# Fitting a nanobody to the strands of a DUF4352 protein

A site built from β-strands poses a mixed chemical problem: exposed backbone groups need hydrogen-bond partners, hydrophobic side chains need cover, and charged neighbours need either water or a polar replacement for it. The target here, a DUF4352 domain-containing protein from Eubacteriales, presented all three.

Target sequence: MLEKVGFELGEKKYVCISVRSTNGKPFDVTSAKYVLRNGEQEENLGTCEIMQKSDTETLLSALIQPMIKGGSYTLEFTYEIPPEILKHEVRIYVS

Starting nanobody: QVQLVESGGGSVQAGGSLRLSCAASGYTSSIYRIAWFRQAPGKGDERVAVIFTDDGTTNYADSVKGRFTISQDNAKNTVYLQMNSLKPEDTALYYCASLSPESENVYTTNWGQGTQVTVSS

All structures and outcomes below were computed rather than measured, so real binding may differ. Each candidate was compared with its parent, the best design so far. Residues are numbered sequentially along each chain, without an antibody numbering scheme.

## Tyr32 to Asp, Asn59 to Ile

Following substitution of tyrosine 32 to aspartate and asparagine 59 to isoleucine, predicted binding was greatly reduced. Tyr32, in the CDR1 loop, had hydrogen-bonded to target Lys53 and Glu57, while Asn59 in CDR2 had grazed target Met51. Aspartate might have repelled that glutamate, but the candidate could not be placed reliably.

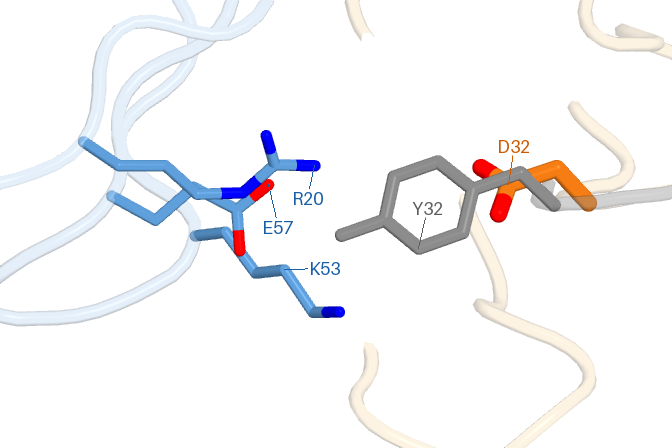
Tyrosine 32 to aspartate near target Arg20, Lys53 and Glu57, with the old side chain gray, the new orange and target residues blue. These views use one predicted model apiece and draw its polar contacts as dashes; the text counts only contacts that most of the models share.

## Val50 to Met, Asp55 to Tyr

The candidate carrying valine 50 to methionine and aspartate 55 to tyrosine was predicted to bind about as well as the parent, which was retained. Met50 still covered target Met51. Tyr55 traded a salt bridge with target Lys53 for packing against it and Ser54, suggesting that this charge pair was replaceable.

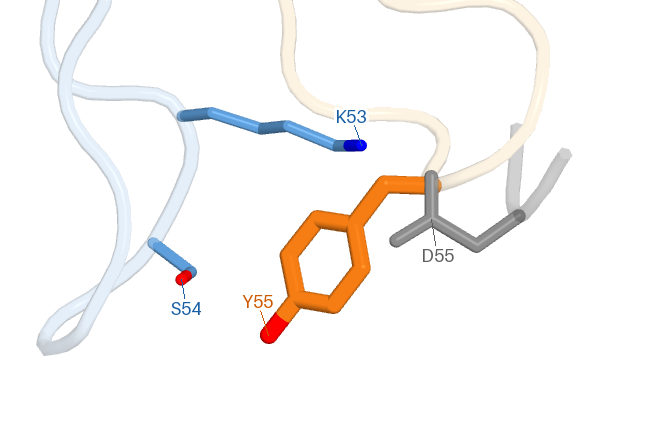
Aspartate 55 to tyrosine beside target Lys53 and Ser54.

## Arg33 to Ala, Pro101 to Arg

Once the binder acquired arginine 33 to alanine and proline 101 to arginine, the modelled complex was more stable, and this candidate became the parent. Ala33 gave up marginal contacts with target Met51 and Leu59. In CDR3, Pro101 had lacked a steady partner, and Arg101 approached the similarly charged target Arg20. These contacts did not explain the gain.

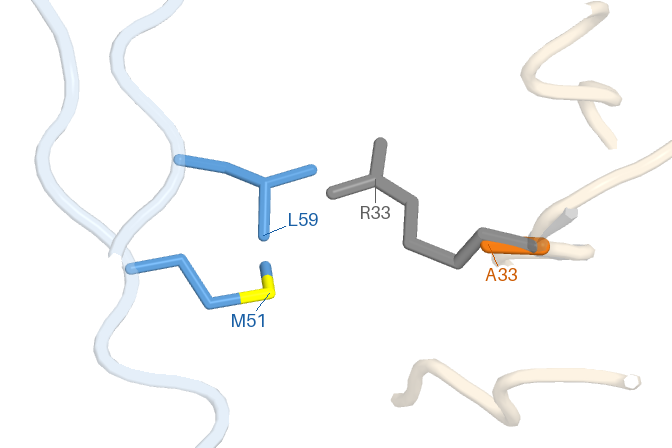
Arginine 33 to alanine near target Met51 and Leu59.

## Asp55 to Asn, Glu104 to Ser

Upon substitution of aspartate 55 to asparagine and glutamate 104 to serine, the complex was predicted to form about as readily, and the parent stood. Asn55 lost the salt bridge to target Lys53. Residue 104, previously just brushing target Arg20, made a backbone hydrogen bond to it.

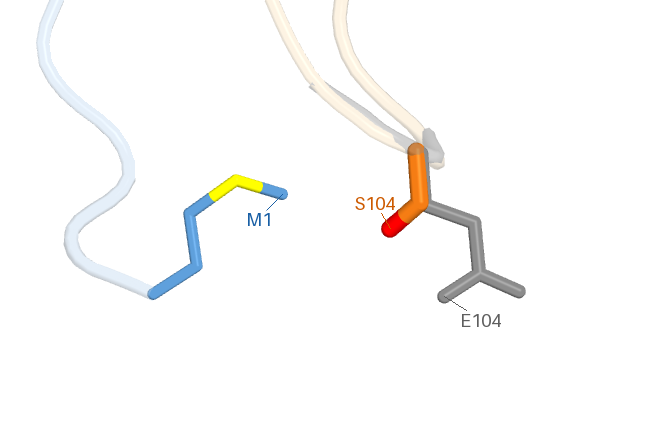
Glutamate 104 to serine, with target Met1.

## Asp55 to Asn, Thr57 to Val

Following substitution of aspartate 55 to asparagine and threonine 57 to valine, predicted binding was essentially unaltered, and neither was kept. The salt bridge disappeared again, but both new residues lay against target Lys53. Valine resembles threonine in shape, which presumably preserved the packing at 57.

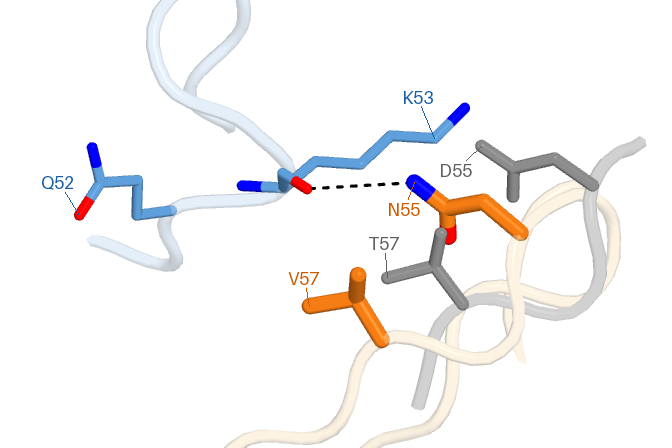
Threonine 57 to valine and aspartate 55 to asparagine beside target Gln52 and Lys53.

## Val106 to Lys, Tyr107 to Phe

The candidate with valine 106 to lysine and tyrosine 107 to phenylalanine was a far worse predicted binder than the parent. Val106 had rested on target Glu3 and Val90; lysine kept the latter contact, formed a salt bridge with the former and hydrogen-bonded to target His88. Phe107 retained backbone pairing with target Cys16 but lost its hydrogen bond to target Arg20, as did binder Asn105. The missing hydroxyl, or the cost of partly burying lysine, may have outweighed the new bonds.

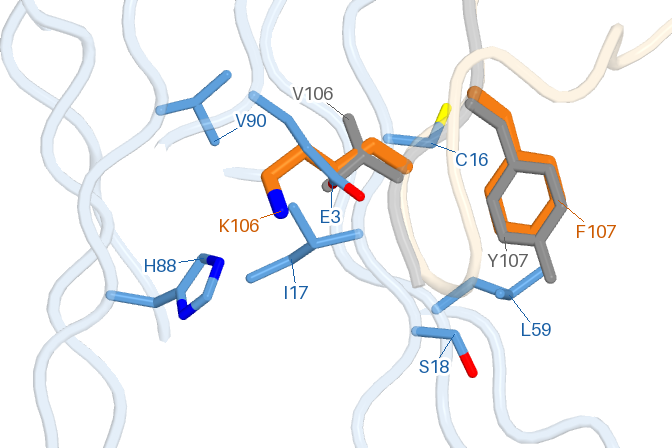
Valine 106 to lysine and tyrosine 107 to phenylalanine among target Glu3, Cys16, His88 and Val90.

## Leu99 to Arg, Thr108 to Tyr

With leucine 99 to arginine and threonine 108 to tyrosine, the complex was expected to be much less stable. Leu99 had contacted target Cys16, and Thr108 target Val5 and Lys13. The larger replacements may have crowded the strands, although no dependable arrangement emerged to confirm this.

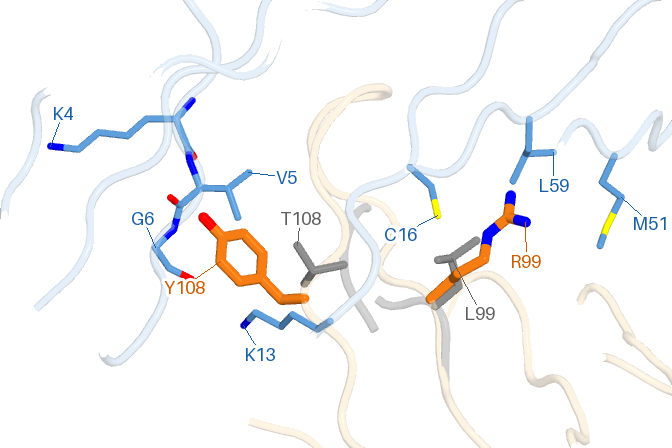
Threonine 108 to tyrosine and leucine 99 to arginine, overlaid on the parent's pose near target Val5, Lys13 and Cys16.

## Phe52 to Met, Asp55 to Glu

Upon substitution of phenylalanine 52 to methionine and aspartate 55 to glutamate, the modelled complex formed far less readily. Phe52 had spanned target Met51, Lys53 and Leu59, whereas methionine reached only the first. Because Glu55 preserved the salt bridge to target Lys53, losing the broad aromatic face seemed the likelier cause.

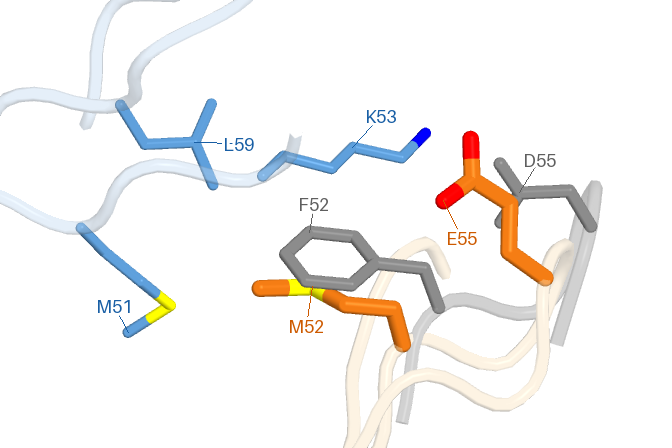
Phenylalanine 52 to methionine and aspartate 55 to glutamate against target Met51, Lys53 and Leu59.

## Thr57 to Leu, Thr109 to Asp

Following substitution of threonine 57 to leucine and threonine 109 to aspartate, predicted binding was reduced. Leu57 still touched target Lys53, but Asp109 abandoned threonine's backbone pairing and packing with target Tyr14. The binder shifted, and its framework Asp45 gained a salt bridge to target Lys12. Meanwhile Phe52 left target Met51 and Leu99 left target Cys16, apparently an unfavorable exchange.

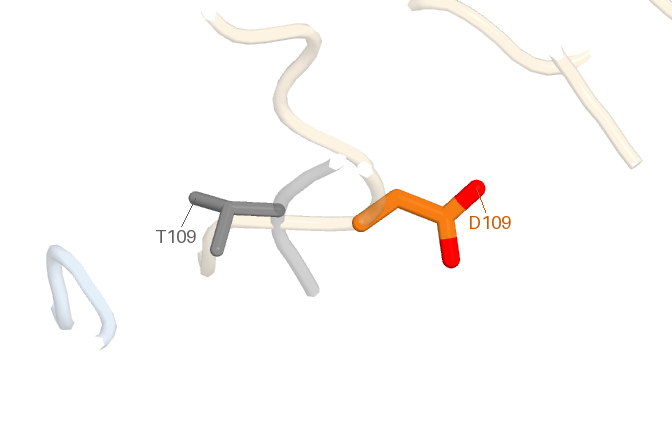
Threonine 109 to aspartate, with the parent overlaid on the new pose.

## Val50 to Ala, Arg101 to Glu

The candidate bearing valine 50 to alanine and arginine 101 to glutamate roughly matched the parent in predicted binding and was not kept. Ala50 still reached target Met51. Glu101 removed the like-charge encounter with target Arg20 but found no steady partner, so reversing the charge created no salt bridge.

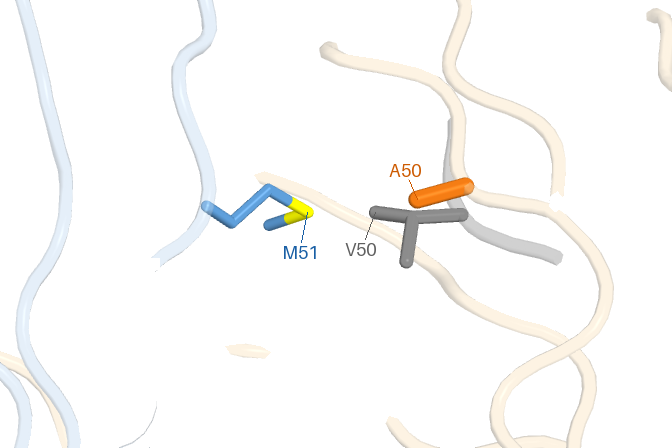
Valine 50 to alanine beside target Met51.

## Asn105 to Ile, Thr109 to Asp

When the binder acquired asparagine 105 to isoleucine and threonine 109 to aspartate, the predicted complex was more stable, and both were carried forward. Asn105 had hydrogen-bonded to target Ser18 and Arg20; Ile105 instead settled against target Glu3 and Val90. Asp109 again released target Tyr14, and the binder shifted, bringing its Asp45 to target Lys12 and Leu63.

Asp109 had also appeared in a poorer candidate, so its value probably depended on context. Isoleucine may have supplied a hydrophobic anchor that suited the shifted CDR3.

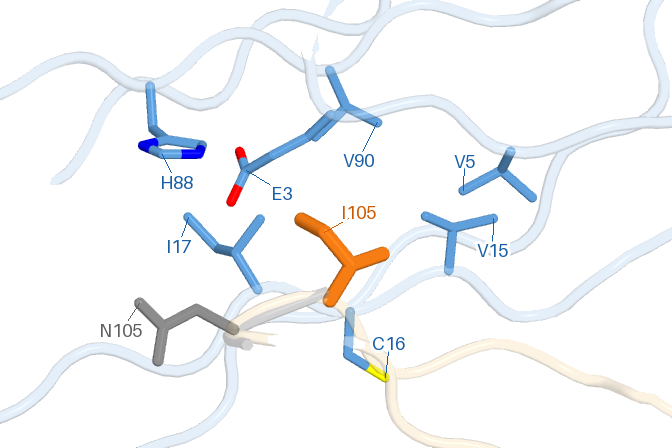
Asparagine 105 to isoleucine among target Glu3, Val5, Ile17 and Val90.

## Tyr32 to Glu, Val50 to Pro

Upon substitution of tyrosine 32 to glutamate and valine 50 to proline, the complex was predicted to form much less readily. Residue 32 only skimmed target Lys53 before and after, and Pro50 increased contact with target Met51, but binder Asp55 lost its salt bridge. Proline, lacking a backbone hydrogen-bond donor, may have distorted the strand leading into CDR2.

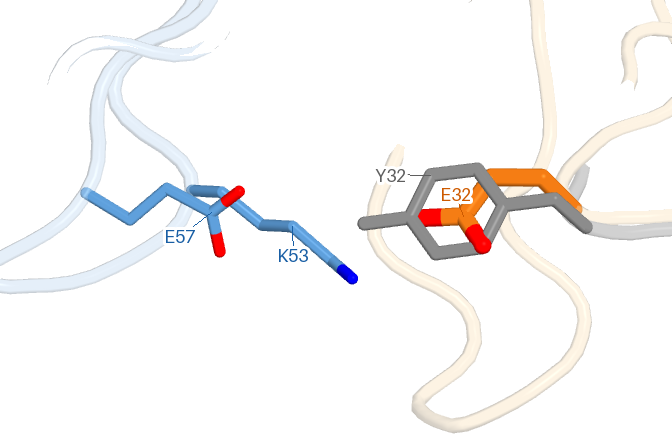
Tyrosine 32 to glutamate near target Lys53 and Glu57.

## Glu104 to Ser

Following substitution of glutamate 104 to serine, predicted binding was about the same, and glutamate stayed. In the shifted parent, Glu104 formed a salt bridge with target Arg20 but also sat near target Glu57. Serine shed both attraction and repulsion, kept backbone pairing with target Ser18 and hydrogen-bonded to target Glu3, changes that plausibly balanced.

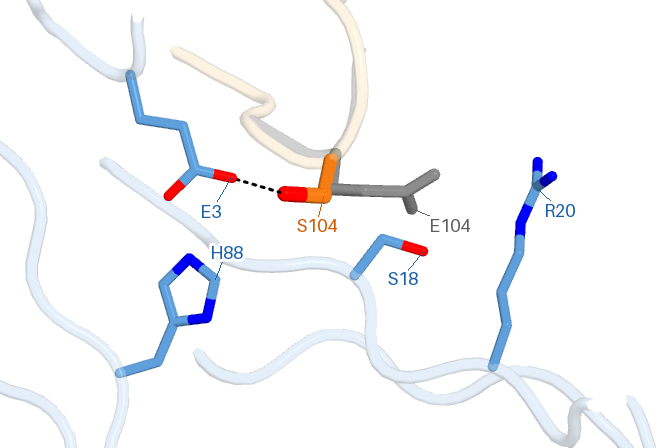
Glutamate 104 to serine near target Glu3, Ser18 and Arg20.

## Ile105 to Lys, Tyr107 to Val

The candidate with isoleucine 105 to lysine and tyrosine 107 to valine was a far poorer predicted binder than the parent. Ile105 had covered target Glu3 and Val90, and Tyr107 target Val5 and Val15. Both replacements made only glancing contacts, suggesting that a charged chain and a short one could not cover this largely nonpolar patch.

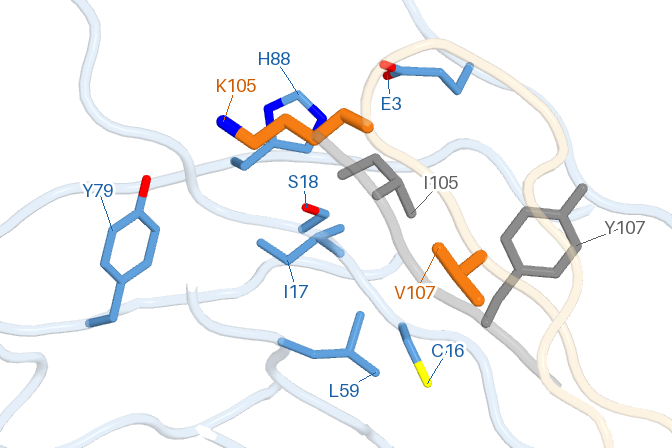
Isoleucine 105 to lysine and tyrosine 107 to valine near target Glu3, Cys16 and Ile17, with the parent overlaid on the new pose.

## Arg101 to Trp, Ile105 to Asn

Given arginine 101 to tryptophan and isoleucine 105 to asparagine, the modelled complex was much less stable. Arg101 had by now acquired a hydrogen bond to target Ser18 and a salt bridge to target Glu57; tryptophan made no lasting contact. Asn105 returned to target Ser18 and Arg20, the pose moved, and binder Asp45 lost its partners. This fitted the idea that Ile105 supported the parent's pose, without isolating either substitution.

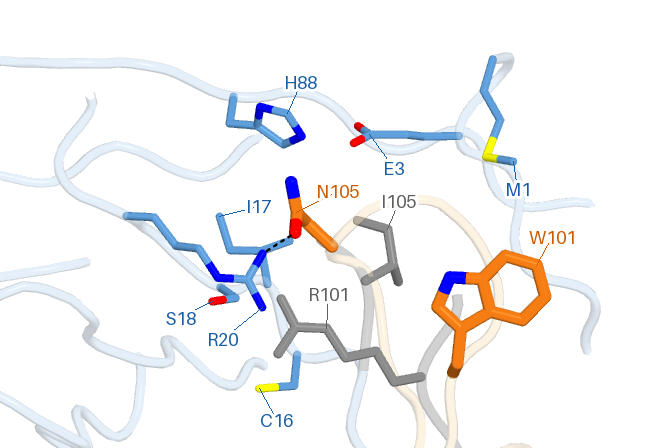
Isoleucine 105 to asparagine and arginine 101 to tryptophan near target Glu3, Ser18 and Arg20.

## Asn59 to Arg

Upon substitution of asparagine 59 to arginine, the predicted complex formed less readily. Arginine kept the contact with target Met51 and added hydrogen bonds to the backbone of target Gln52 and Lys53. However, binder Arg47 and Leu99 lost their packing against target Tyr14, so the local gain seemed to compromise the fit elsewhere.

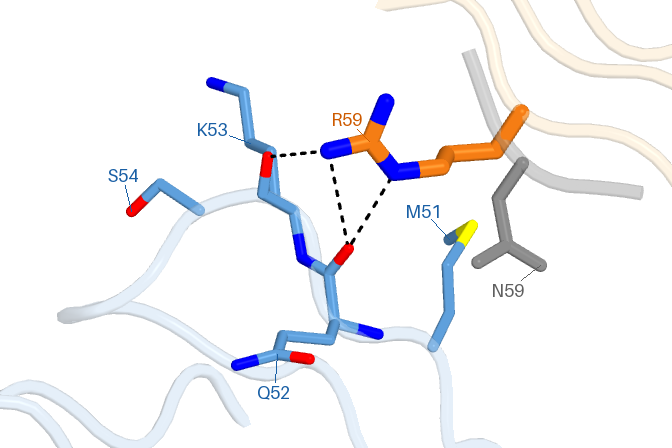
Asparagine 59 to arginine beside target Met51, Gln52 and Lys53.

## Phe52 to Tyr, Tyr107 to His

Following substitution of phenylalanine 52 to tyrosine and tyrosine 107 to histidine, predicted binding fell sharply. Tyr52 kept target Lys53 but lost target Leu59, while His107 still lay on target Val5 and Val15. Framework contacts from binder Asp45 also vanished. More polar rings may have suited these hydrophobic surfaces poorly.

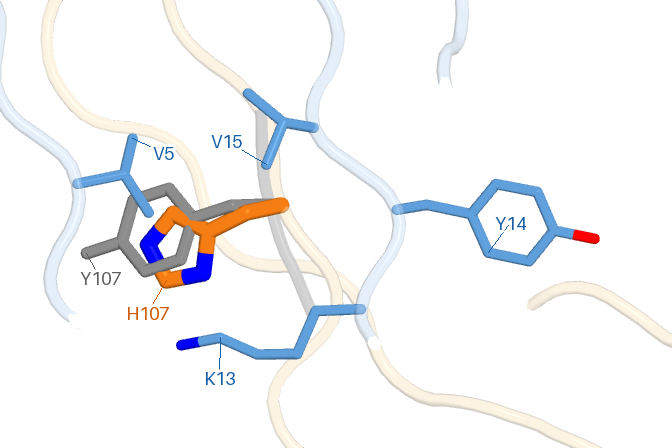
Tyrosine 107 to histidine near target Val5, Lys13, Tyr14 and Val15.

## Asp55 to Asn

The candidate carrying only aspartate 55 to asparagine was a better predicted binder than the parent and replaced it. Asn55 surrendered the salt bridge to target Lys53, but binder Tyr32 gained a hydrogen bond and packing there, and Phe37 reached target Leu63. With binder Asp54 also pairing with that lysine, a second carboxylate was perhaps redundant. The same substitution had brought no gain earlier, with companion substitutions and a different pose.

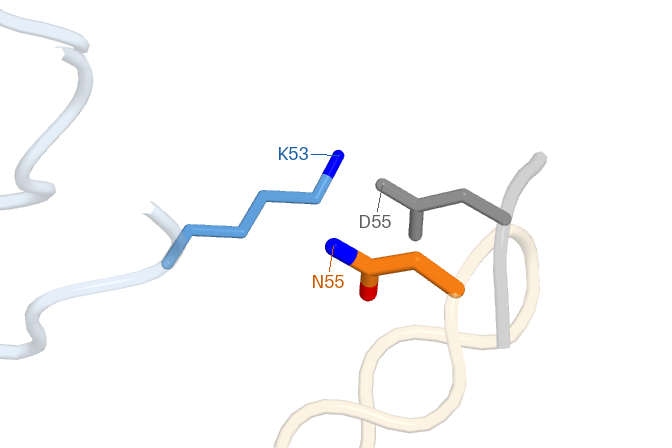
Aspartate 55 to asparagine beside target Lys53.

## The resulting design

This last candidate was the best overall, with far better predicted binding than the start. It carried Ala33, Asn55, Arg101, Ile105 and Asp109, and its interface was modelled with confidence.

Final sequence: QVQLVESGGGSVQAGGSLRLSCAASGYTSSIYAIAWFRQAPGKGDERVAVIFTDNGTTNYADSVKGRFTISQDNAKNTVYLQMNSLKPEDTALYYCASLSRESEIVYTDNWGQGTQVTVSS

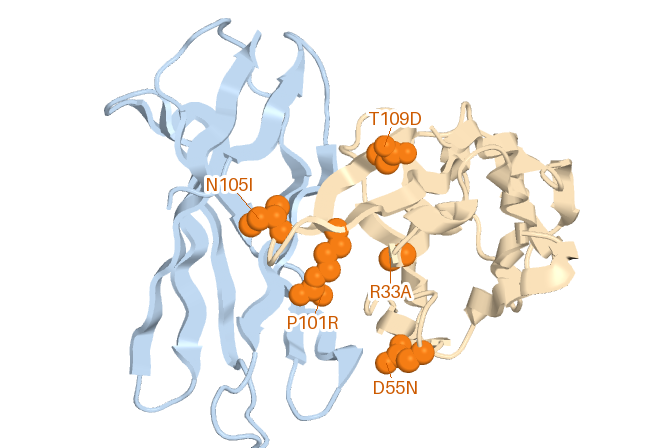
The final complex, with the target pale blue, the binder pale orange and substituted side chains as orange spheres.

## What this target asked of a binder

The predictions favored a CDR3 whose residues 104, 106 and 108 paired backbone to backbone with target Ser18, Cys16 and Tyr14. Alongside, they favored hydrophobic Ile105 against target Val90, a large aromatic at 107 over target Val5 and Val15, and Arg101 reaching target Glu57. Position 104 accepted glutamate or serine.

Around target Met51, Lys53 and Leu59, the preferred binder offered phenylalanine at 52, tyrosine at 32 and a carboxylate at 54, with neutral asparagine at 55 in the final pose. Framework Phe37, Asp45, Arg47 and Trp111 completed the interface around target Lys12, Tyr14 and Leu63.

The predictions disfavored arginine at 59. They also disfavored candidates with acids at 32, proline at 50, replacements for Phe52 or Tyr107, lysine at 105 or 106, or extra bulk at 99 and 108, although these were tested only in pairs. Overall, preserving nonpolar packing appeared to matter more than adding salt bridges or hydrogen bonds.